Mutational analysis of a nanobody against a GNAT-family acetyltransferase

The target was an acetyltransferase (GNAT) family protein from Oryzihumus leptocrescens; the sequence used may be a single domain of it. GNAT enzymes transfer an acetyl group from acetyl-CoA to a substrate.

Target sequence: MYRNELSREPHADRVAAQLATFPSAVAEDGGSLVGFCYTVNFAPDVLELANIVVAENRRNEGLGGILLQHVESQAAQTFAGIILVNSDLYPQGKTVKRPATDFYHKHGYRILTATAGTRIFFKDLK

The site combined a strand (S24 to D29), a helix running from N60 to S73, the loop before it (E56 to R58) and nearby K106. It therefore offered exposed strand backbone, a nonpolar patch around I66 and L67, polar side chains at Q69, H70 and Q74, and acidic residues at E28, D29 and E61.

The binder was a nanobody of 119 residues, numbered sequentially along the chain.

Starting binder sequence: QVKLQESGGGLVQPGGSLRLSCASSVPFSKYYYNGWYRQAPGKQRELVAGIYSDGKTMYADSVKGRFTISRDDAKNTVFLQMNSLTTEDTAVYYCNAADDRTKTIRLYWGQGTQVTVSS

This is the structural model for those sequences.
């Protein structure tokens, strides 16, 4: 009874409930979790985009953008902005392709400051 | 059960135009995102164009200025107008929709329609 449910799909609704404290989204395709995006509080009116994760075999399908837009729509109701840190220097940054700077630019984020290996972005929601 | 059905594919010469349509078994007001994707033989499926329920659109760089996505909620249909076609546009084109249920985004896919650009 419960074995088929556990073996076929991570329950997207359960993951979403675990991330419910701040704006977040999960994406489900055919009952399988294919990605998620969540935020944490950075300041009373500013969220930090903590992560966007898309299944490896589903990258380049625009799922990151779908997740981000959903989170931004939620955030815009009560928050003024979103900050994020994109760094090649995280332990896995050199071996894993991260969303490029132009991904965040295409979604309306601008660079506040940068080093050689790290970019800090911000988007105004109001 | 959500069903998406593409139509409008076919054979066209380079420089020609096609208009793809995607009909839905549920009202399009239930979707916050609709997209067109394509997959050529031996390649990964890629985003061609997307449209959000607030009207914001996004396009792959390779189709920008040639393709236009639009959504007509009264006709319960999303369209892809494809102009100035080249052989690199040959692919199966898939309609996609995303609904949301609180924070869970569910993706739905059509069966695909073949577009072939050949002289």

All structures and binding outcomes here were computed; nothing was measured.

In the starting model, CDR3 lay along the target strand. Binder K103, I105 and L107 formed backbone-to-backbone hydrogen bonds with target V26 and E28, while R106 made salt bridges with D13 and E28. Binder D100 hydrogen-bonded to H70. Y32 and Y33 in CDR1 contacted I66, Y52 in CDR2 contacted Q69, and framework R45 paired with E61. Each trial below was compared with the best design at that point, called the template.

1. With Y32W + Y52F + M58L + K103P in place, the binder plausibly bound the target better than the starting design. All four mutations entered the template. In CDR1, W32 kept the contacts with I66 and H70 and added Q69, though the hydrogen bond from Y32 to the I66 backbone was lost. In CDR2, F52 gained I66 beside Q69, and L58 gave up the H107 contact of M58. In CDR3, P103 kept the backbone pairing with V26 but lost the lysine's bonds to the A20 and F22 backbone. Added nonpolar contact at I66 may have outweighed the lost hydrogen bonds, but the mutations were not separated.

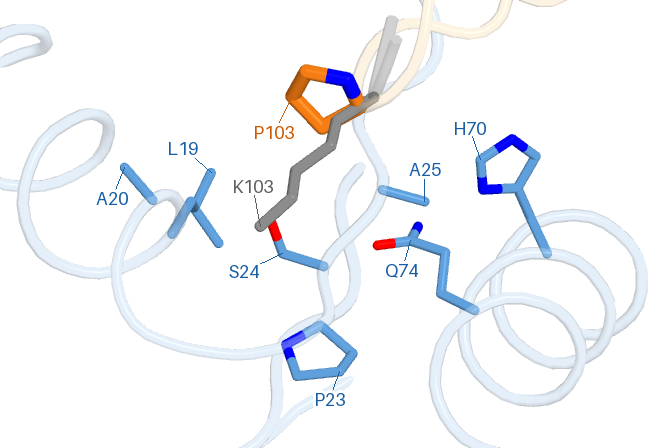
Close-up of K103P near target A20, V26's neighbor A25, H70 and Q74, with the old side chain in gray, the new one in orange and the target's residues in blue. Here and below, any dashes link polar atoms that lie close in one sampled model; the text goes by what most predictions agree on, which may be fewer bonds.

2. Put simply, T102S + I105L + R106P + L107V was predicted to make the binder stick to the target far less tightly, and the template stood. All four positions lie in CDR3. In the template, T102 touched H70 and Q74, I105 paired with the V26 and E28 backbone and lay against H70, R106 held E28 through a salt bridge, and L107 paired with E28 and contacted D29. The variant's placement was too uncertain for its contacts to be read. Proline at 106 has no charge to offer E28, which may have contributed, but no single mutation could be blamed.

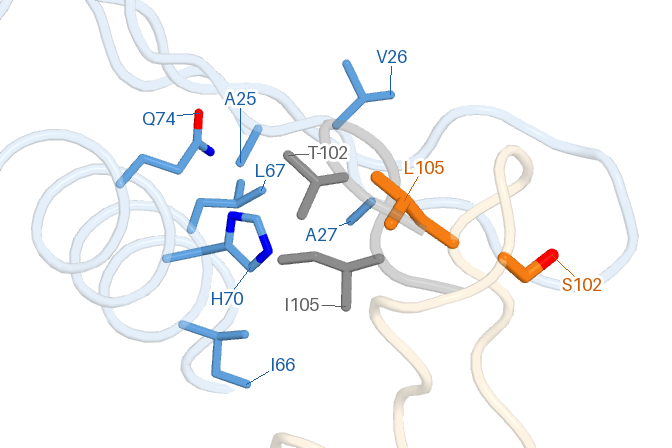
Close-up of I105L and T102S, laid onto the earlier design's pose, near target V26, I66, H70 and Q74.

3. The takeaway for L58E + D100S + I105L + R106N was a large predicted deterioration in binding, so none was kept. In CDR3, S100 lost the hydrogen bond and contact that D100 had made with H70, and N106 retained only a slight contact with E28 in place of the salt bridge. L105 kept both backbone pairings and touched A27 as well as H70. In CDR2, E58 only grazed Q69. The loss of two charged side chains that had polar partners on the target plausibly explained much of the drop, although their shares could not be divided.

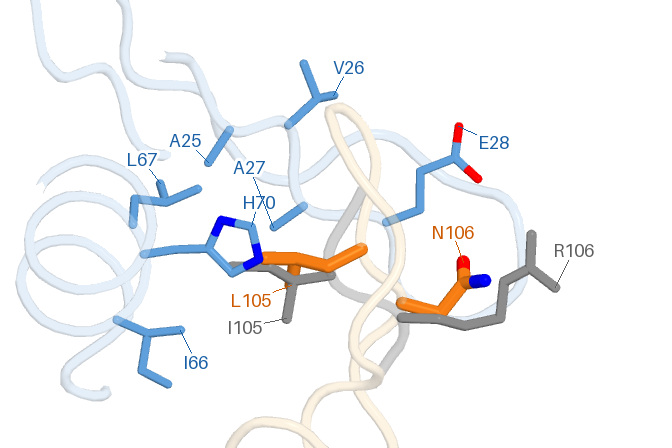
Close-up of I105L and R106N near target V26, A27, E28 and H70.

4. With F52Y in place, the binder plausibly bound the target far worse, and F52 stayed in the template. This single mutation in CDR2 added a hydroxyl to the ring. Y52 still touched Q69 but lost I66. Elsewhere, framework R45 lost its salt bridge with E61 and L47 its backbone pairing with N60, while T104 gained a hydrogen bond to D13. The more polar ring may have suited the nonpolar I66 less well, though that alone seems a thin explanation for so large a change.

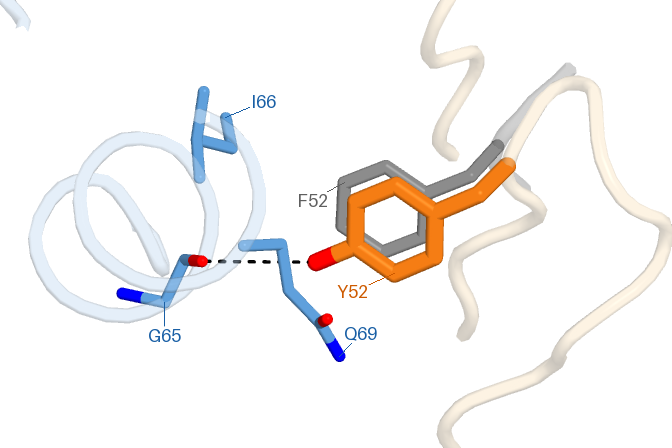
Close-up of F52Y near target G65, I66 and Q69.

5. Put simply, F52Y + K56V + T104D + L107G was predicted to make the binder stick far less tightly, and the template was unchanged. In CDR2, F52 had contacted I66 and Q69, and K56 had only grazed Q69. In CDR3, T104 had lain lightly against V26 and E28, and L107 had paired with E28 and touched D29. No dependable pose was available for the variant. A new negative charge at 104, close to E28, was probably unfavorable, but the four effects remained entangled.

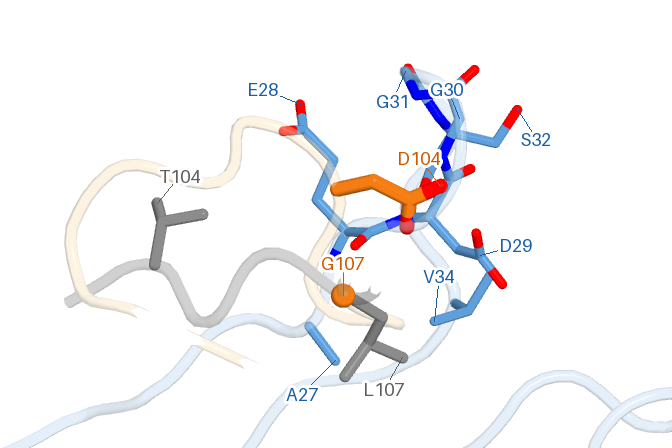
Close-up of L107G and T104D, laid onto the earlier design's pose, near target A27, E28 and D29.

6. The takeaway for W32L + Y33M + I105L + L107N was again a large predicted deterioration, and the template was retained. The first two mutations changed CDR1, where W32 had covered I66, Q69 and H70 and Y33 had touched I66. The other two changed CDR3, where I105 and L107 had followed the target strand. The modelled placement was unreliable, so the new contacts could not be described. Losing both aromatic rings from CDR1 may have weakened the cover over I66, but the set did not show which mutation mattered most.

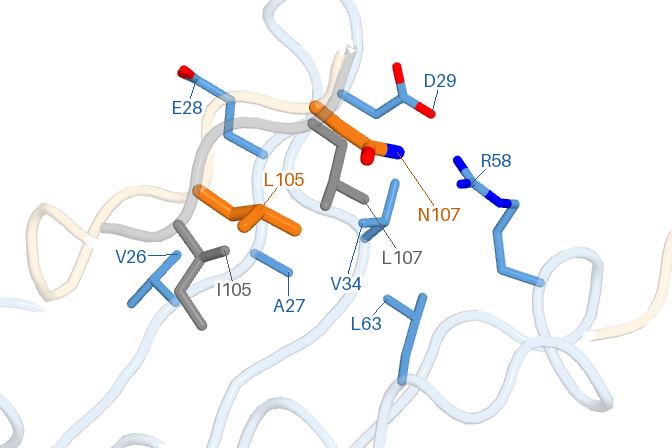
Close-up of I105L and L107N, laid onto the earlier design's pose, near target V26, E28, D29 and L63.

7. With D100E in place, the binder plausibly bound the target worse, so D100 was kept. This CDR3 mutation preserved the negative charge but lengthened the side chain by one carbon. D100 had hydrogen-bonded to H70 and rested against it; E100 made no lasting contact with the target. Because the charge was unchanged, the side chain's length was the likely cause.

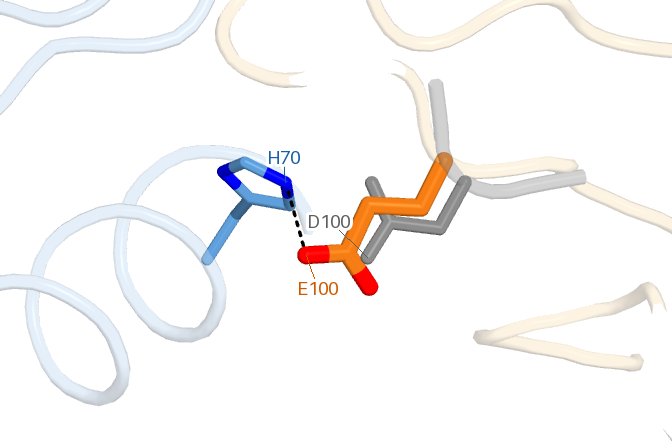
Close-up of D100E near target H70.

8. Put simply, Y33L was predicted to make the binder stick to the target about as before, and Y33 remained in the template. In CDR1, L33 touched I66 just as the tyrosine had. The only other listed change was the loss of F52's contact with Q69. A nonpolar side chain meeting a nonpolar isoleucine plausibly made up for the missing ring.

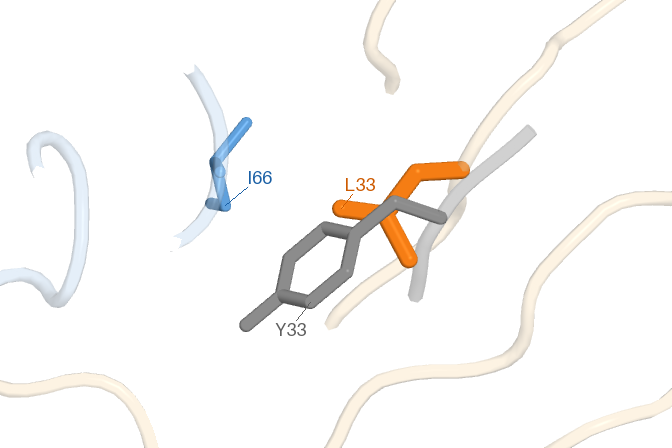
Close-up of Y33L near target I66.

9. The takeaway for F52W + D54V + L58W + D100Y was a large predicted deterioration in binding, and the template stood. In CDR2, W52 kept Q69 but lost I66, V54 lost a slight contact with Q69, and W58, like L58, found no stable partner. In CDR3, Y100 still met H70, now hydrogen-bonding through its backbone rather than its side chain. T104 and R106 gained polar contacts with D13, yet W32 lost I66 and H70. The larger side chains may have disturbed the CDR1 contacts, but the set did not isolate a cause.

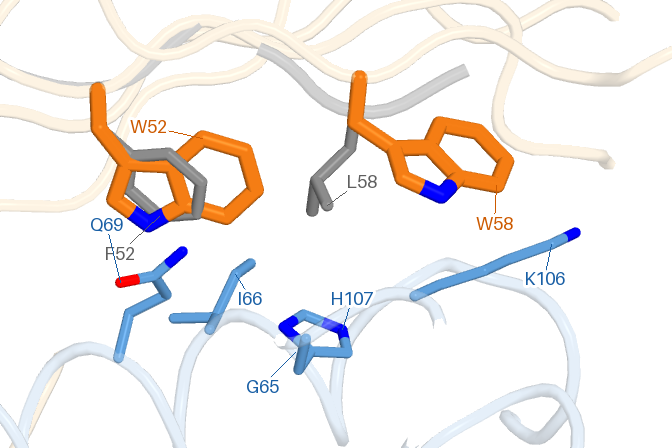
Close-up of F52W and L58W near target I66, Q69, K106 and H107.

10. With I105V in place, the binder plausibly bound the target worse, and I105 was kept. This position is at the center of CDR3, facing the target strand and H70. V105 kept the backbone pairings with V26 and E28 and the contact with H70, so the listed contacts did not account for the drop. Valine is one carbon smaller, and a slightly emptier nonpolar fit is a possible reason.

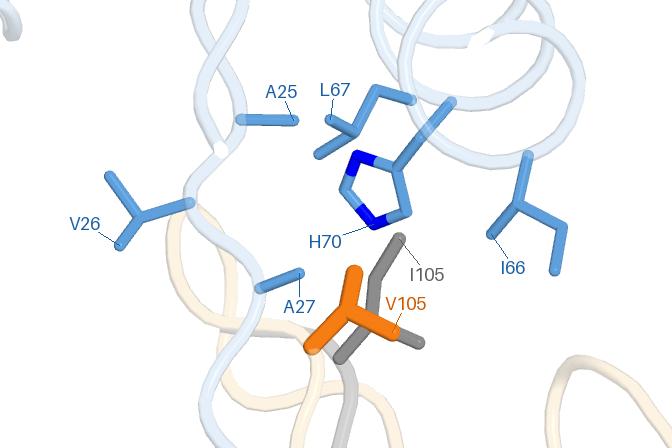
Close-up of I105V near target V26, A27, I66, L67 and H70.

11. Put simply, L58Y + T102V + R106G + L107I was predicted to make the binder stick far less tightly, and none of it was carried forward. In CDR2, Y58 made only a glancing contact with K106. In CDR3, V102 weakened the contact with H70 and Q74, and G106 lost the salt bridge to E28. I107 kept its backbone pairing with E28 and touched A27, but no longer D29. Removing the positive charge opposite E28 was a plausible contributor, not a proven one.

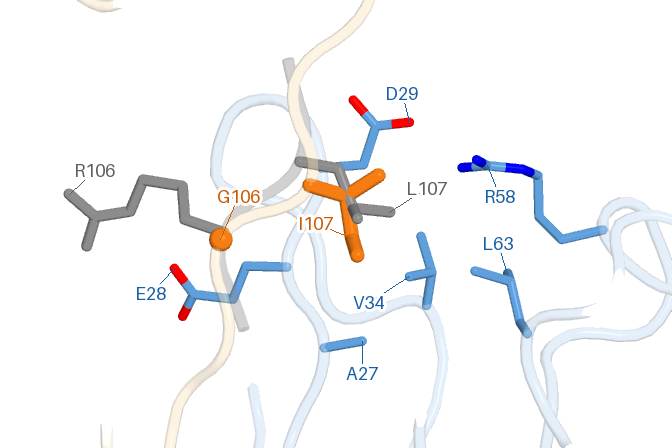
Close-up of L107I and R106G near target A27, E28, D29 and L63.

12. The takeaway for L107D was a large predicted deterioration in binding, this time from one mutation, and L107 stayed. The leucine, near the end of CDR3, had paired with E28 through its backbone and rested against D29. No trustworthy pose was obtained for D107. The likely reason was charge: the mutation set a negative side chain beside two acidic target residues.

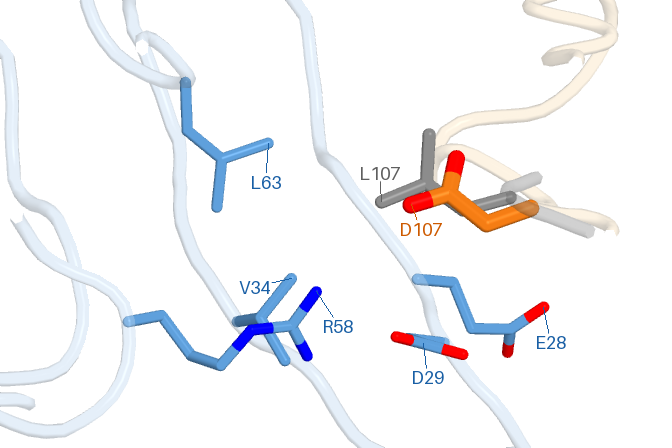
Close-up of L107D, laid onto the earlier design's pose, near target E28, D29, R58 and L63.

13. With I105L in place, the binder plausibly bound the target better, and L105 joined the template alongside W32, F52, L58 and P103. The same mutation had appeared in trials 2, 3 and 6, always with others. Alone in CDR3, L105 kept the backbone pairings with V26 and E28 and the contact with H70; T102 lost its contact with Q74. The contacts did not explain the gain. Leucine is the same size as isoleucine but branches differently, so a subtle difference in fit is the most that can be inferred.

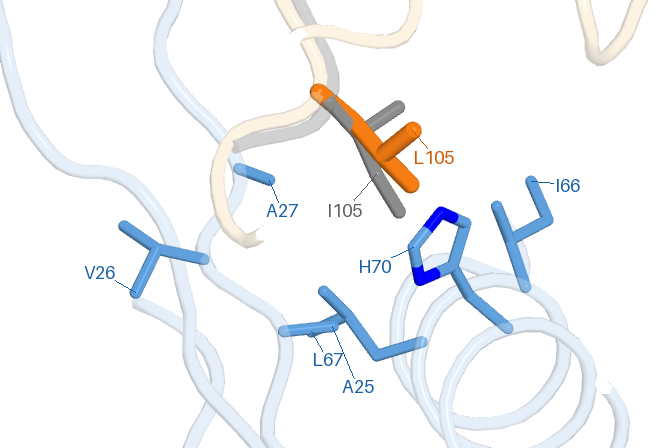
Close-up of I105L near target V26, A27, I66, L67 and H70.

14. Put simply, Y33F + F52Y + D54E + P103A was predicted to make the binder stick about as before, and the template was not changed. F33 in CDR1 still touched I66. In CDR2, Y52 kept Q69 but lost I66, as in trial 4, and E54 lost its slight contact with Q69. In CDR3, A103 lost the backbone pairing with V26. W32 gained S73 while losing I66, and T104 gained V26. Gains and losses may have offset one another; F52Y was thus not equally harmful in every setting.

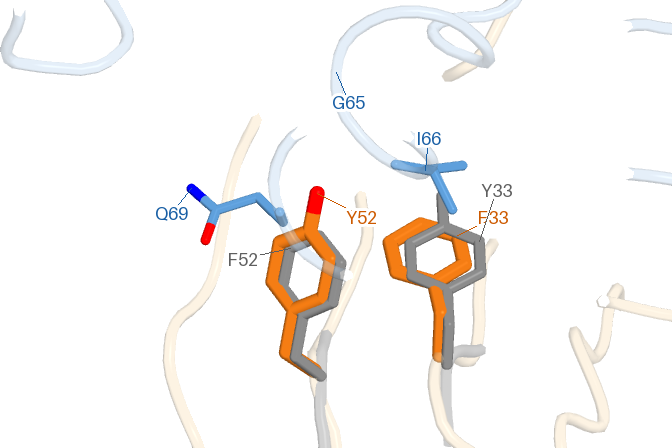
Close-up of F52Y and Y33F near target G65, I66 and Q69.

15. The takeaway for T104I was that predicted binding held steady, and T104 was kept. In CDR3, the threonine had lain lightly against V26 and E28, whereas I104 leaned on D13 and A16. The nonpolar side chain suited A16 but could not answer the charge of D13, which may be why the added contact brought no predicted gain.

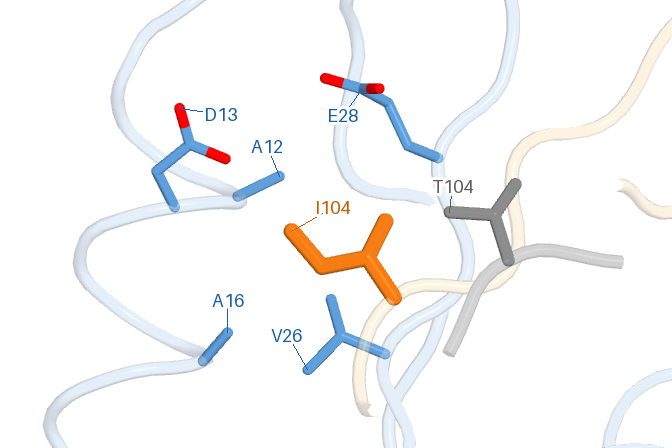
Close-up of T104I near target D13, A16, V26 and E28.

16. With F52L + D54P + K56E + L105F in place, the binder plausibly bound the target worse, and the template was retained. In CDR2, L52 kept Q69 but lost I66, P54 lost its slight contact with Q69, and E56 still only grazed that residue. In CDR3, F105 kept both backbone pairings and spread over V26, A27, I66, L67 and H70. Framework Q44 and L47 lost their bonds to N57 and N60. The framework losses may have outweighed the wider contact at 105, but the set left this open.

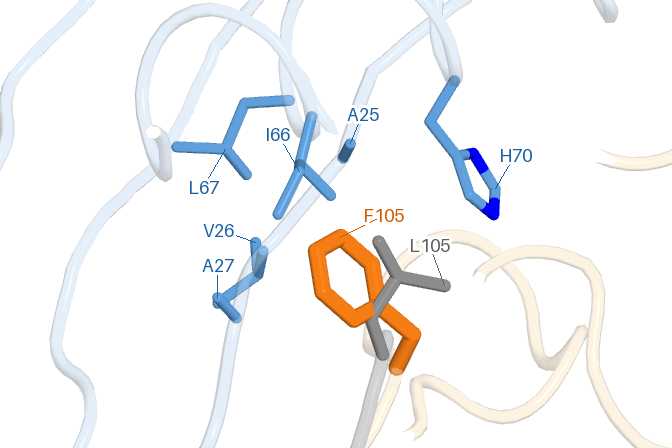
Close-up of L105F near target V26, A27, I66, L67 and H70.

17. Put simply, Y33G was predicted to make the binder stick to the target far less tightly, and Y33 stayed. Glycine has no side chain, so this CDR1 position lost its contact with I66. F52 also lost I66, and L47 lost N60 and E61, while R106 gained further contact with E28. Together with trial 8, this suggested that the position needs nonpolar bulk more than it needs a tyrosine.

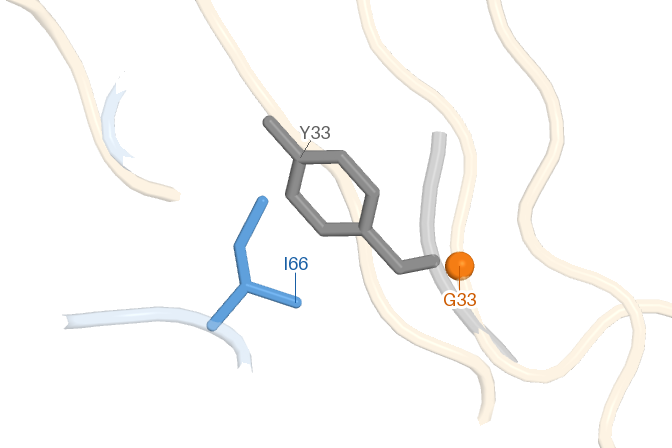
Close-up of Y33G near target I66.

The best design overall was the trial 13 template, carrying Y32W, Y52F, M58L, K103P and I105L. Its binding was predicted to be far better than that of the starting design, and its modelled interface was confident.

Final binder sequence: QVKLQESGGGLVQPGGSLRLSCASSVPFSKYWYNGWYRQAPGKQRELVAGIFSDGKTLYADSVKGRFTISRDDAKNTVFLQMNSLTTEDTAVYYCNAADDRTPTLRLYWGQGTQVTVSS

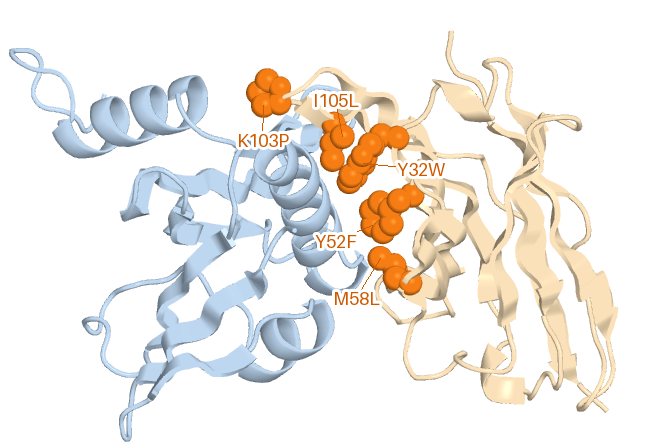
The whole final complex, with the target in pale blue, the binder in pale orange and the side chains that differ from the start as orange spheres.

The predictions favor a binder that runs CDR3 along the target strand and covers I66 from CDR1 and CDR2. At 105, leucine was favored over isoleucine, and valine was weaker; phenylalanine touched more of the target but was tested only in a weaker set. At 107, leucine is the safest choice: aspartate failed alone beside E28 and D29, and every other replacement sat in a much weaker set. At 106, arginine suits E28, though its uncharged replacements were never tested alone.

Position 100 favors aspartate, whose reach matches H70; even glutamate was weaker. Position 33 needs nonpolar bulk to meet I66, which leucine supplied as well as tyrosine, while glycine did not. Tryptophan at 32 and proline at 103 arrived in a favorable set, so their separate value is unknown. Phenylalanine at 52 is preferred over tyrosine, with some doubt, since tyrosine was costly alone but tolerated in one combination. Position 104 accepted isoleucine without benefit, and position 58 found no firm partner with any side chain tried after the first trial.

In the framework, R45 pairs with E61, D61 with K106, and Q44 and L47 bond to the loop and helix start at N57 and N60. These contacts are worth preserving, as several weaker variants lost some of them. The main things to avoid are negative charge facing E28 and D29, loss of side-chain bulk over I66, and the assumption that more contact always means stronger predicted binding.